Q: How does a small protein hold on to a site where oily and aromatic side chains lie among charged ones, across β-strands and neighbouring helices? The target is an IS200/IS605 family transposase from a Cloacimonadota bacterium, and the binder is a 63-residue helical minibinder.

Target: MPGSSLSCLLYHIIFSVKNRQTKIRNPERNRLFQYMGGIINTIGGKPVIINGMDDHVHLLCFLPRHLSISEMVKTIKGKSSWWLNRTFTDRSFPFHWQEGYCVFSVSPEAIDKVKHYILQQDEHHRSMTYNDEFMRYYDKLISVQGKEEEGDGSESD

Starting binder: MSKAEKQGKEIQKQVEEVIKEQKEKGNSSPEEIVKALIKLGKEKKLSKLQMRFVFFLFYLLMN

Computed backbone of the complex, before any changes:
């Protein structure tokens, strides 16, 4: 099997929480990521790394042969949100993922670079300085759209 | 190909074009390219999620 066939099966996937009231909380985060890895294993995929912050996740994983990317993402989102809501019952609002995701097909040559990028997708690493500045500035520019994504009142702050 | 894959390829093309244009102008610093990518996001009305994807592409293409 050629290397292009393998790169079509390895994906970097990004998706976000629906709004500010449904963010991933610190006690939930590591358990959620482990649970997502378990979902991927159960459906016949292979997780490589899962990381993120309170408002989004990055997944690097191999797609199982019998599923489309959209089917895998739907399963991960559905099962992980159900698990989170069942496991942590002290929320004022149920947890929801935002509709949609972004996806990038990762070639074998790029796997280490993408893994390294994903390892840096938490609040503790310095290379996120451009990312933080970038996202804050952009957030201001799209504040009307951001109101719908973050729920009521987020712009007042 | 899924809708998300098509959208991702379109965004990748746009990011590559912006970086190429900046380099042709002599603007190779990360700061100058980031400014151009923010302008791209505003012009194309990219969502917050899509801009996270743009930053990933920036990282990948600049390193």
């Amino acid at each position: 099997m050629p290397g292009s066939s393998l790169s079509c099966l390895l994906y970097h996937i990004i998706f976000s929480v629906k709004n500010r009231q449904t963010k991933i909380r610190n006690p939930e985060r590591n358990r959620l990521f482990q649970y997502m890895g378990g979902i991927i294993n159960t459906i016949g995929g292979k997780p490589v790394i899962i990381n993120g912050m309170d408002d989004h996740v990055h997944l690097l994983c191999f797609l199982p042969r019998h599923l489309s990317i959209s089917e895998m993402v739907k399963t991960i989102k559905g099962k992980s949100s159900w698990w989170l809501n069942r496991t942590f019952t002290d929320r004022s609002f149920p947890f929801h993922w935002q509709e949609g995701y972004c996806v990038f097909s990762v070639s074998p040559e790029a796997i280490d670079k993408v893994k390294h990028y994903i390892l840096q997708q938490d609040e503790h690493h310095r290379s996120m300085t451009y990312n933080d500045e970038f996202m804050r500035y952009y957030d201001k520019l799209i504040s009307v759209q951001g109101k719908e994504e973050e729920g009521d009142g987020s712009e007042s702050d | 190909m899924s809708k998300a894959e098509k959208q991702g390829k379109e965004i990748q093309k746009q990011v590559e074009e912006v970086i190429k244009e900046q380099k042709e102008k002599g603007n190779s610093s990360p700061e100058e390219i980031v400014k151009a990518l923010i302008k791209l996001g505003k012009e194309k009305k990219l969502s917050k999620l899509q801009m996270r994807f743009v930053f990933f592409l920036f990282y990948l293409l600049m390193n």

A: It has to cover the oily surface without stranding polar groups away from water. All structures and binding effects here are computed, not measured.

Q: Each step mutates the running best, initially the starting binder. Does Leu46→Ile leave its predicted affinity intact?

A: No, predicted affinity drops. In a binder loop, leucine only grazes target Gln145, while isoleucine makes a backbone hydrogen bond to it. That apparent gain leaves the drop unexplained, and leucine stays.

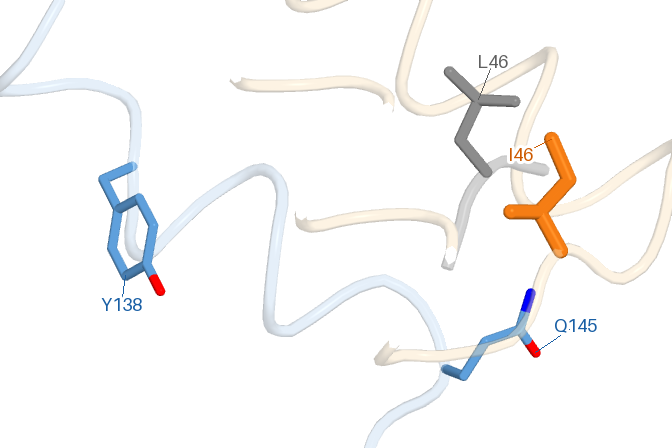
Leu46→Ile near target Tyr138 and Gln145, with the old side chain gray, the new one orange and target residues blue. The close-ups each come from a single predicted structure, whose polar contacts are dashed; the description keeps to bonds found in a majority of the models.

Q: Would the Phe56→Tyr variant be a stronger or a weaker candidate for binding?

A: Much weaker, it seems: no reliable complex is predicted. From helix 3, phenylalanine nestles among target His12, Phe104, Val114 and Tyr117. The added hydroxyl probably lacks room or a hydrogen-bond partner there, so phenylalanine stays.

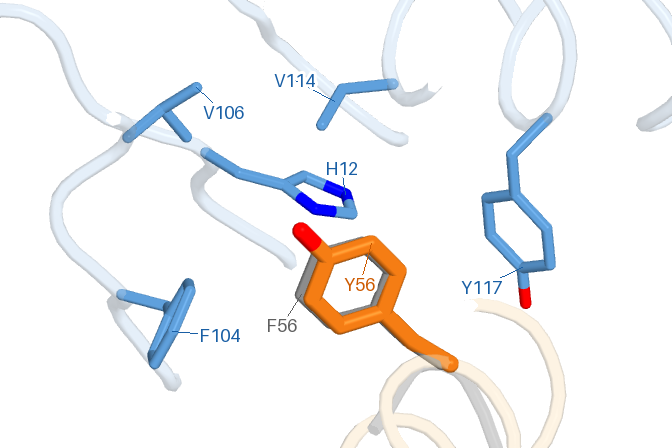
Phe56→Tyr with target His12, Phe104, Val114 and Tyr117.

Q: Any binding penalty from Met51→Trp?

A: Yes, a large predicted penalty. This helix 3 methionine has no consistent target contact, whereas tryptophan reaches target Leu141 and Gln145. Binder Glu31 also ends up near the like charge of target Glu133. The bulky ring may force a poorer overall fit, and it is discarded.

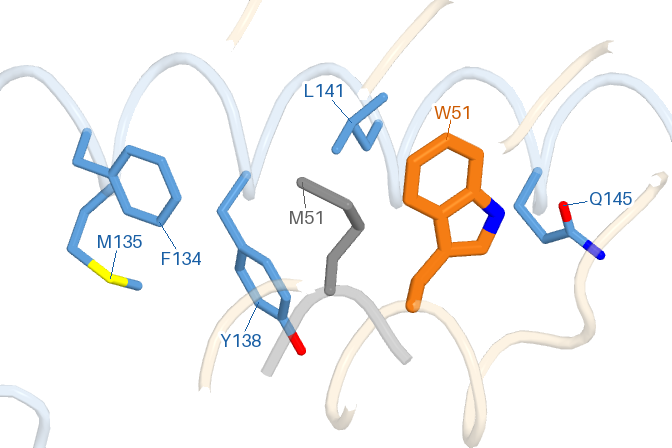
Met51→Trp with target Phe134, Leu141 and Gln145.

Q: How would you characterise the impact of Lys48→Leu on the bound state?

A: The modelled bound state is about as stable as before. Lysine, in helix 3, rests against target Ile142. Leucine adds Met135 and Asp139, but binder Asn63 loses its backbone hydrogen bond to target Lys113. These changes may cancel, and lysine is retained.

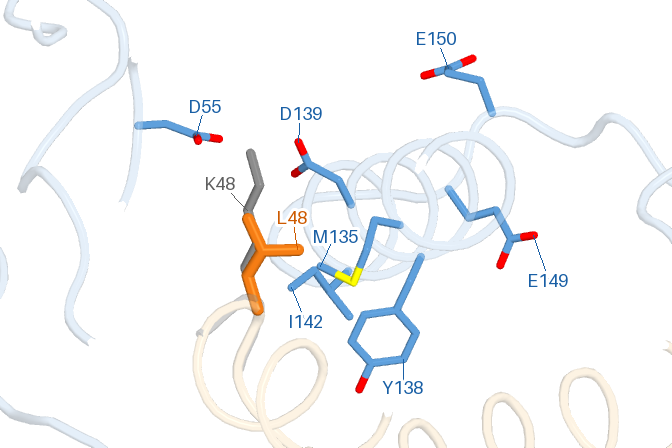
Lys48→Leu with target Met135, Asp139 and Ile142.

Q: Does affinity survive Ile38→Arg?

A: No, predicted affinity falls sharply. Isoleucine in helix 2 lies against target Leu141, and arginine touches both Leu141 and Val144. Those oily partners offer nothing to offset a charge, which may explain the loss. The starting binder remains the running best.

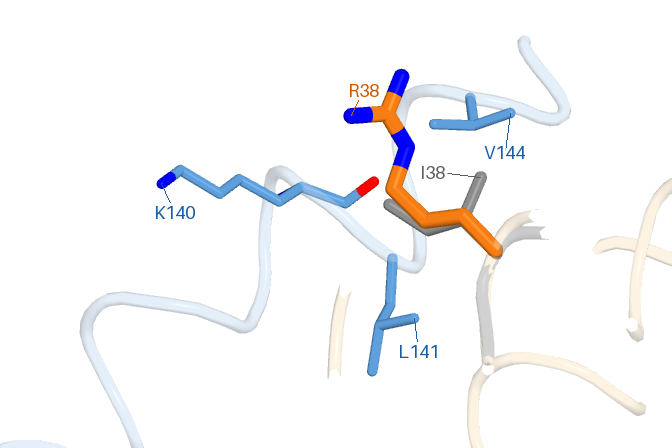
Ile38→Arg near target Lys140, Leu141 and Val144, with the old binder laid onto the new pose.

Q: Is Val34→Ser a stronger or a weaker candidate?

A: Stronger, the prediction suggests. Valine in helix 2 has no lasting target contact, but serine sits against target Phe134. Binder Lys35 also meets Phe134 and Ile38 reaches target Tyr138, although binder Phe55 leaves target Tyr117. A smaller side chain plausibly lets helix 2 settle closer. This becomes the running best.

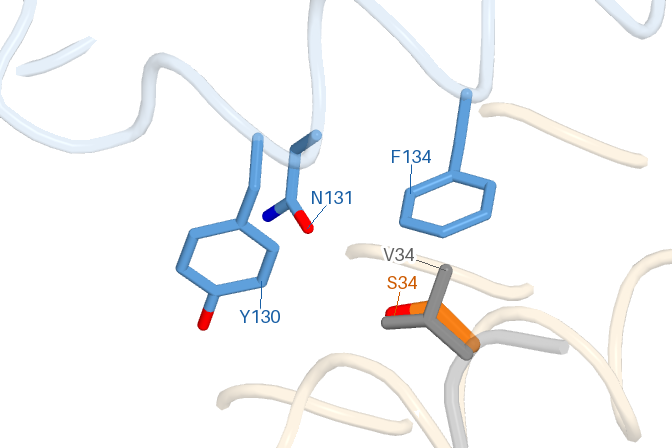
Val34→Ser with target Tyr130, Asn131 and Phe134.

Q: Is there a binding penalty for Arg52→Ile?

A: Yes, a penalty is predicted. Arginine in helix 3 forms a salt bridge with target Asp55 and leans on His56 and Met135. Isoleucine touches Ile14, His56 and Tyr138, but the binder shifts and its Gly41 loses a backbone hydrogen bond to Tyr138. Oily contact apparently cannot replace the charge pair, so arginine stays.

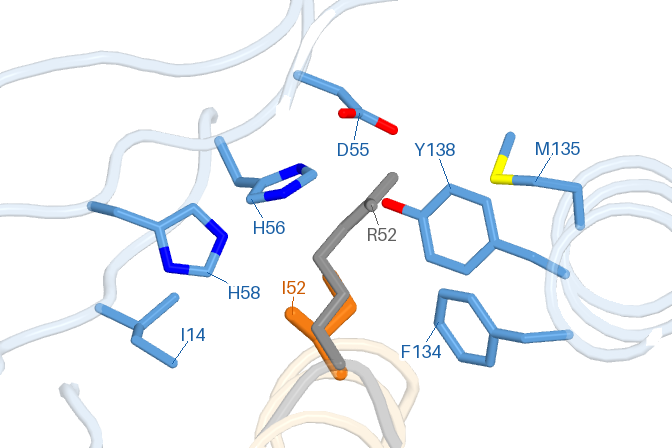
Arg52→Ile with target Ile14, Asp55, His56, Met135 and Tyr138.

Q: What does Gln12→Glu do to the bound state?

A: Its computed stability is essentially unaltered. Both side chains merely brush target Phe104 from helix 1, so the new charge probably remains in water. Glutamine is kept.

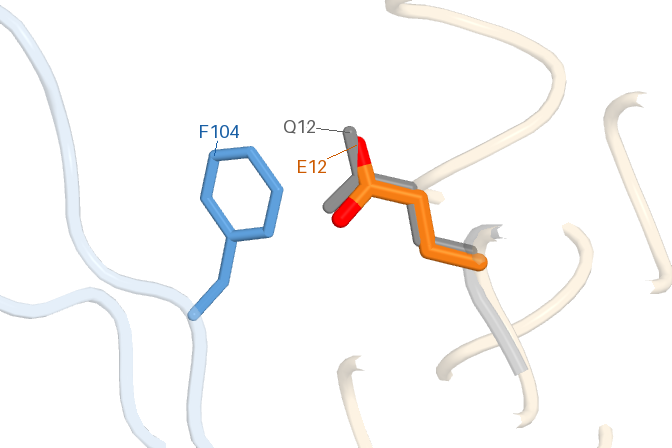
Gln12→Glu beside target Phe104.

Q: Does Leu57→Lys leave affinity intact?

A: No, predicted binding is far poorer, with no dependable pose. Leucine in helix 3 presses on the ring of target Phe104. Lysine would bring a charge into that oily contact, a likely reason for the loss. Leucine stays.

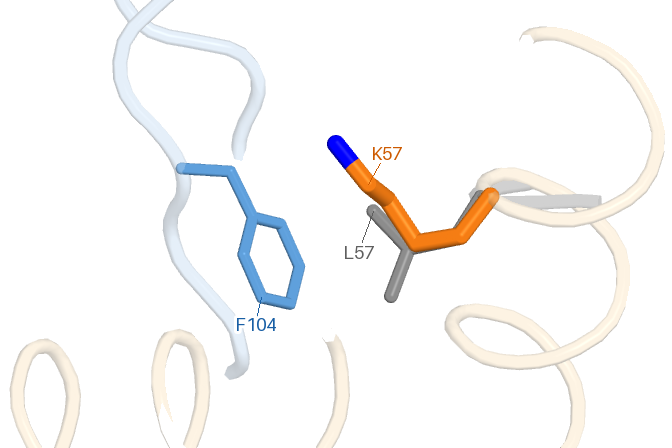
Leu57→Lys beside target Phe104.

Q: Would Ile38→Val make a stronger or a weaker candidate?

A: Neither; it seems equivalent in the prediction. Isoleucine now touches target Phe134, Tyr137 and Tyr138, and valine keeps the first two. Set beside arginine, this suggests that being nonpolar matters more than exact length. Isoleucine is retained.

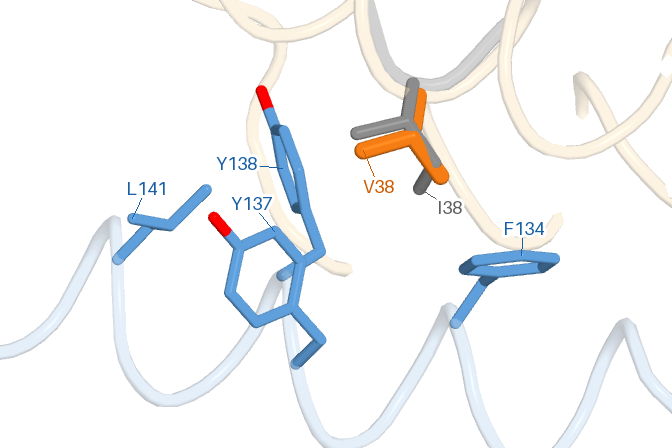
Ile38→Val with target Phe134, Tyr137 and Tyr138.

Q: Any penalty from Gly8→Ser?

A: None; it's a predicted bonus. Glycine in helix 1 hardly reaches target Val103, whereas serine packs against it and hydrogen-bonds to its backbone. Binder Ser2 gains a hydrogen bond to target Tyr101 and Met51 meets target Phe134, though a salt bridge from binder Lys48 to target Asp55 goes. Serine probably anchors the helix to the strand. The running best now carries Val34→Ser + Gly8→Ser.

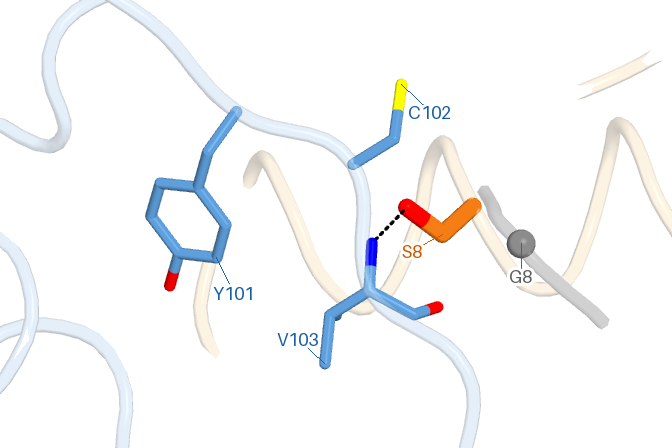
Gly8→Ser with target Tyr101, Cys102 and Val103.

Q: How does Lys45→Arg affect the bound state?

A: The predicted bound state is about as stable. This loop lysine skims target Tyr138 and Lys147, and arginine skims only Tyr138. Keeping the charge at such a peripheral position seems to change little, and lysine stays.

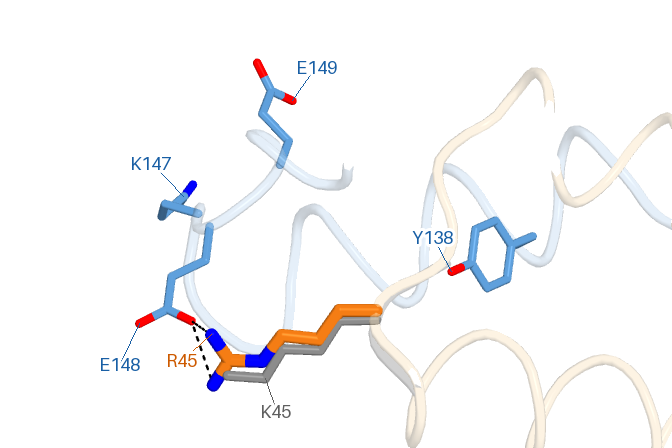
Lys45→Arg near target Tyr138 and Lys147.

Q: Is affinity preserved with Ser34→Trp?

A: No, predicted binding deteriorates badly, and no convincing complex emerges. Serine lies against target Phe134, where tryptophan probably cannot fit. Together with the valine result, this points to a need for something small, so serine stays.

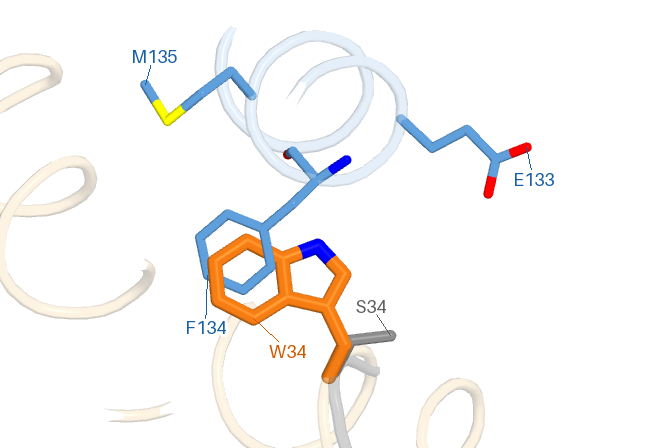
Ser34→Trp near target Glu133, Phe134 and Met135, with the variant laid onto the earlier design's pose.

Q: Stronger or weaker with Lys48→Met?

A: Much weaker, it seems, with no trustworthy pose predicted. In the running best, lysine forms a salt bridge with target Asp139, which methionine cannot make. Uncharged leucine is tolerated in the starting binder, but that design lacks this bridge, so the charge may matter only once it is paired. Lysine stays.

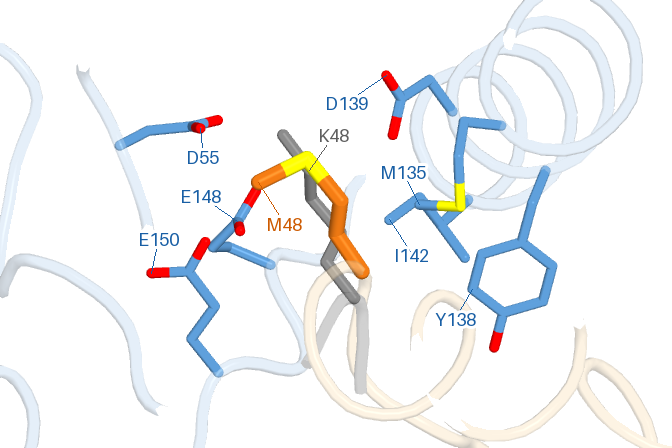
Lys48→Met near target Asp55 and Asp139, with the variant laid onto the earlier design's pose.

Q: Does Leu57→Asp carry a binding penalty?

A: Yes, a heavy one is predicted. Leucine's packing on target Phe104 dwindles to a graze with aspartate, and binder Phe55 loses target Tyr117. Both charges fare badly at position 57, which suggests it needs a hydrophobic side chain. Leucine is kept.

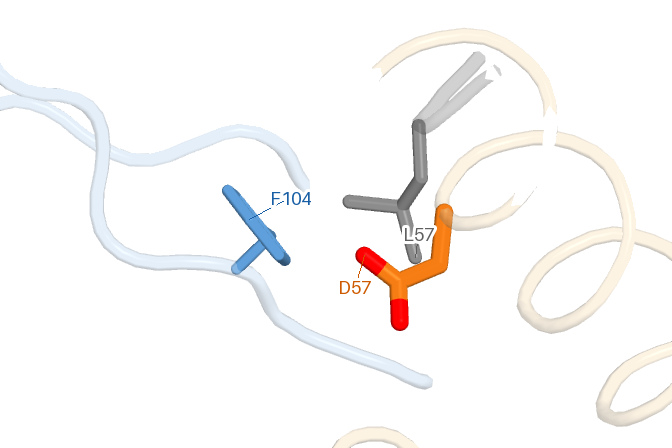
Leu57→Asp beside target Phe104.

Q: How would you characterise the impact of Leu46→Tyr?

A: The modelled bound state is roughly unaltered in stability. Both residues hydrogen-bond to target Tyr138 through their backbone, which may leave the side chain some freedom. Isoleucine's poorer result shows that this freedom has limits. Leucine stays.

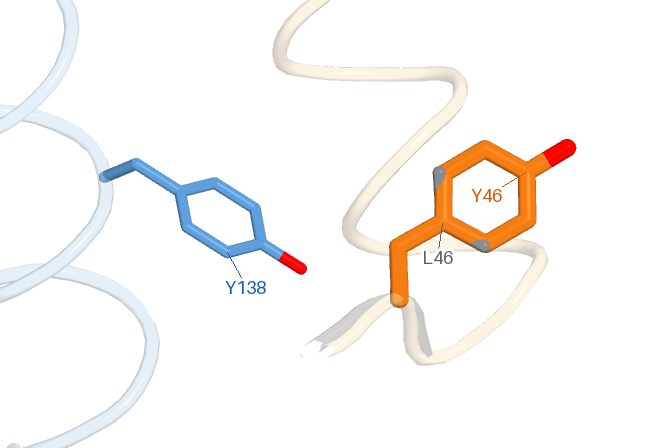
Leu46→Tyr beside target Tyr138.

Q: Which design comes out best overall?

A: The one carrying Val34→Ser + Gly8→Ser, which has a confidently modelled interface and is predicted to bind better than the start.

Final binder: MSKAEKQSKEIQKQVEEVIKEQKEKGNSSPEEISKALIKLGKEKKLSKLQMRFVFFLFYLLMN

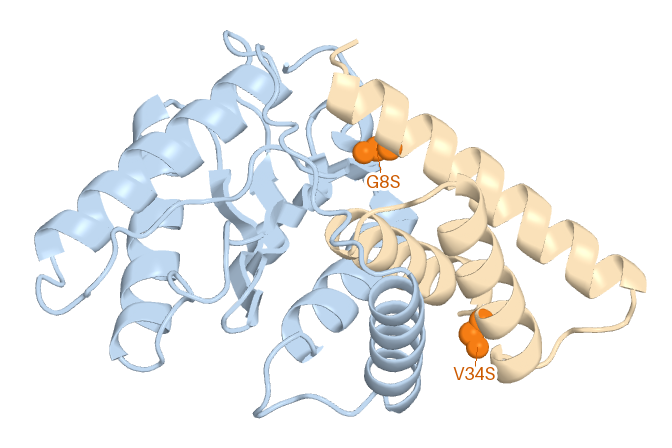
The whole final complex, with the target pale blue, the binder pale orange and the side chains that differ from the start as orange spheres.

Q: What does this target want from a binder?

A: The predictions favor a hydrophobic face on helix 3, with binder Phe56 in the pocket of target His12, Phe104, Val114 and Tyr117, and binder Leu57 on Phe104. Binder Leu49, Phe53, Phe55, Tyr59 and Leu60 extend that face, though they are untested. Beside it, the predictions favor positive charges, with binder Arg52 paired to target Asp55 and binder Lys48 to target Asp139.

On the other helices, they favor serine at binder position 8 to reach the backbone of target Val103, a small residue at 34 against target Phe134, and a modest nonpolar one at 38. Binder positions 12 and 45 tolerate the conservative swaps tried.

They disfavor charge at binder positions 38 and 57, tryptophan at 34 and 51, a ring hydroxyl at 56, isoleucine at 46 and the loss of either salt bridge. Added contacts alone do not assure better predicted binding; the side chain has to suit the space and chemistry around it.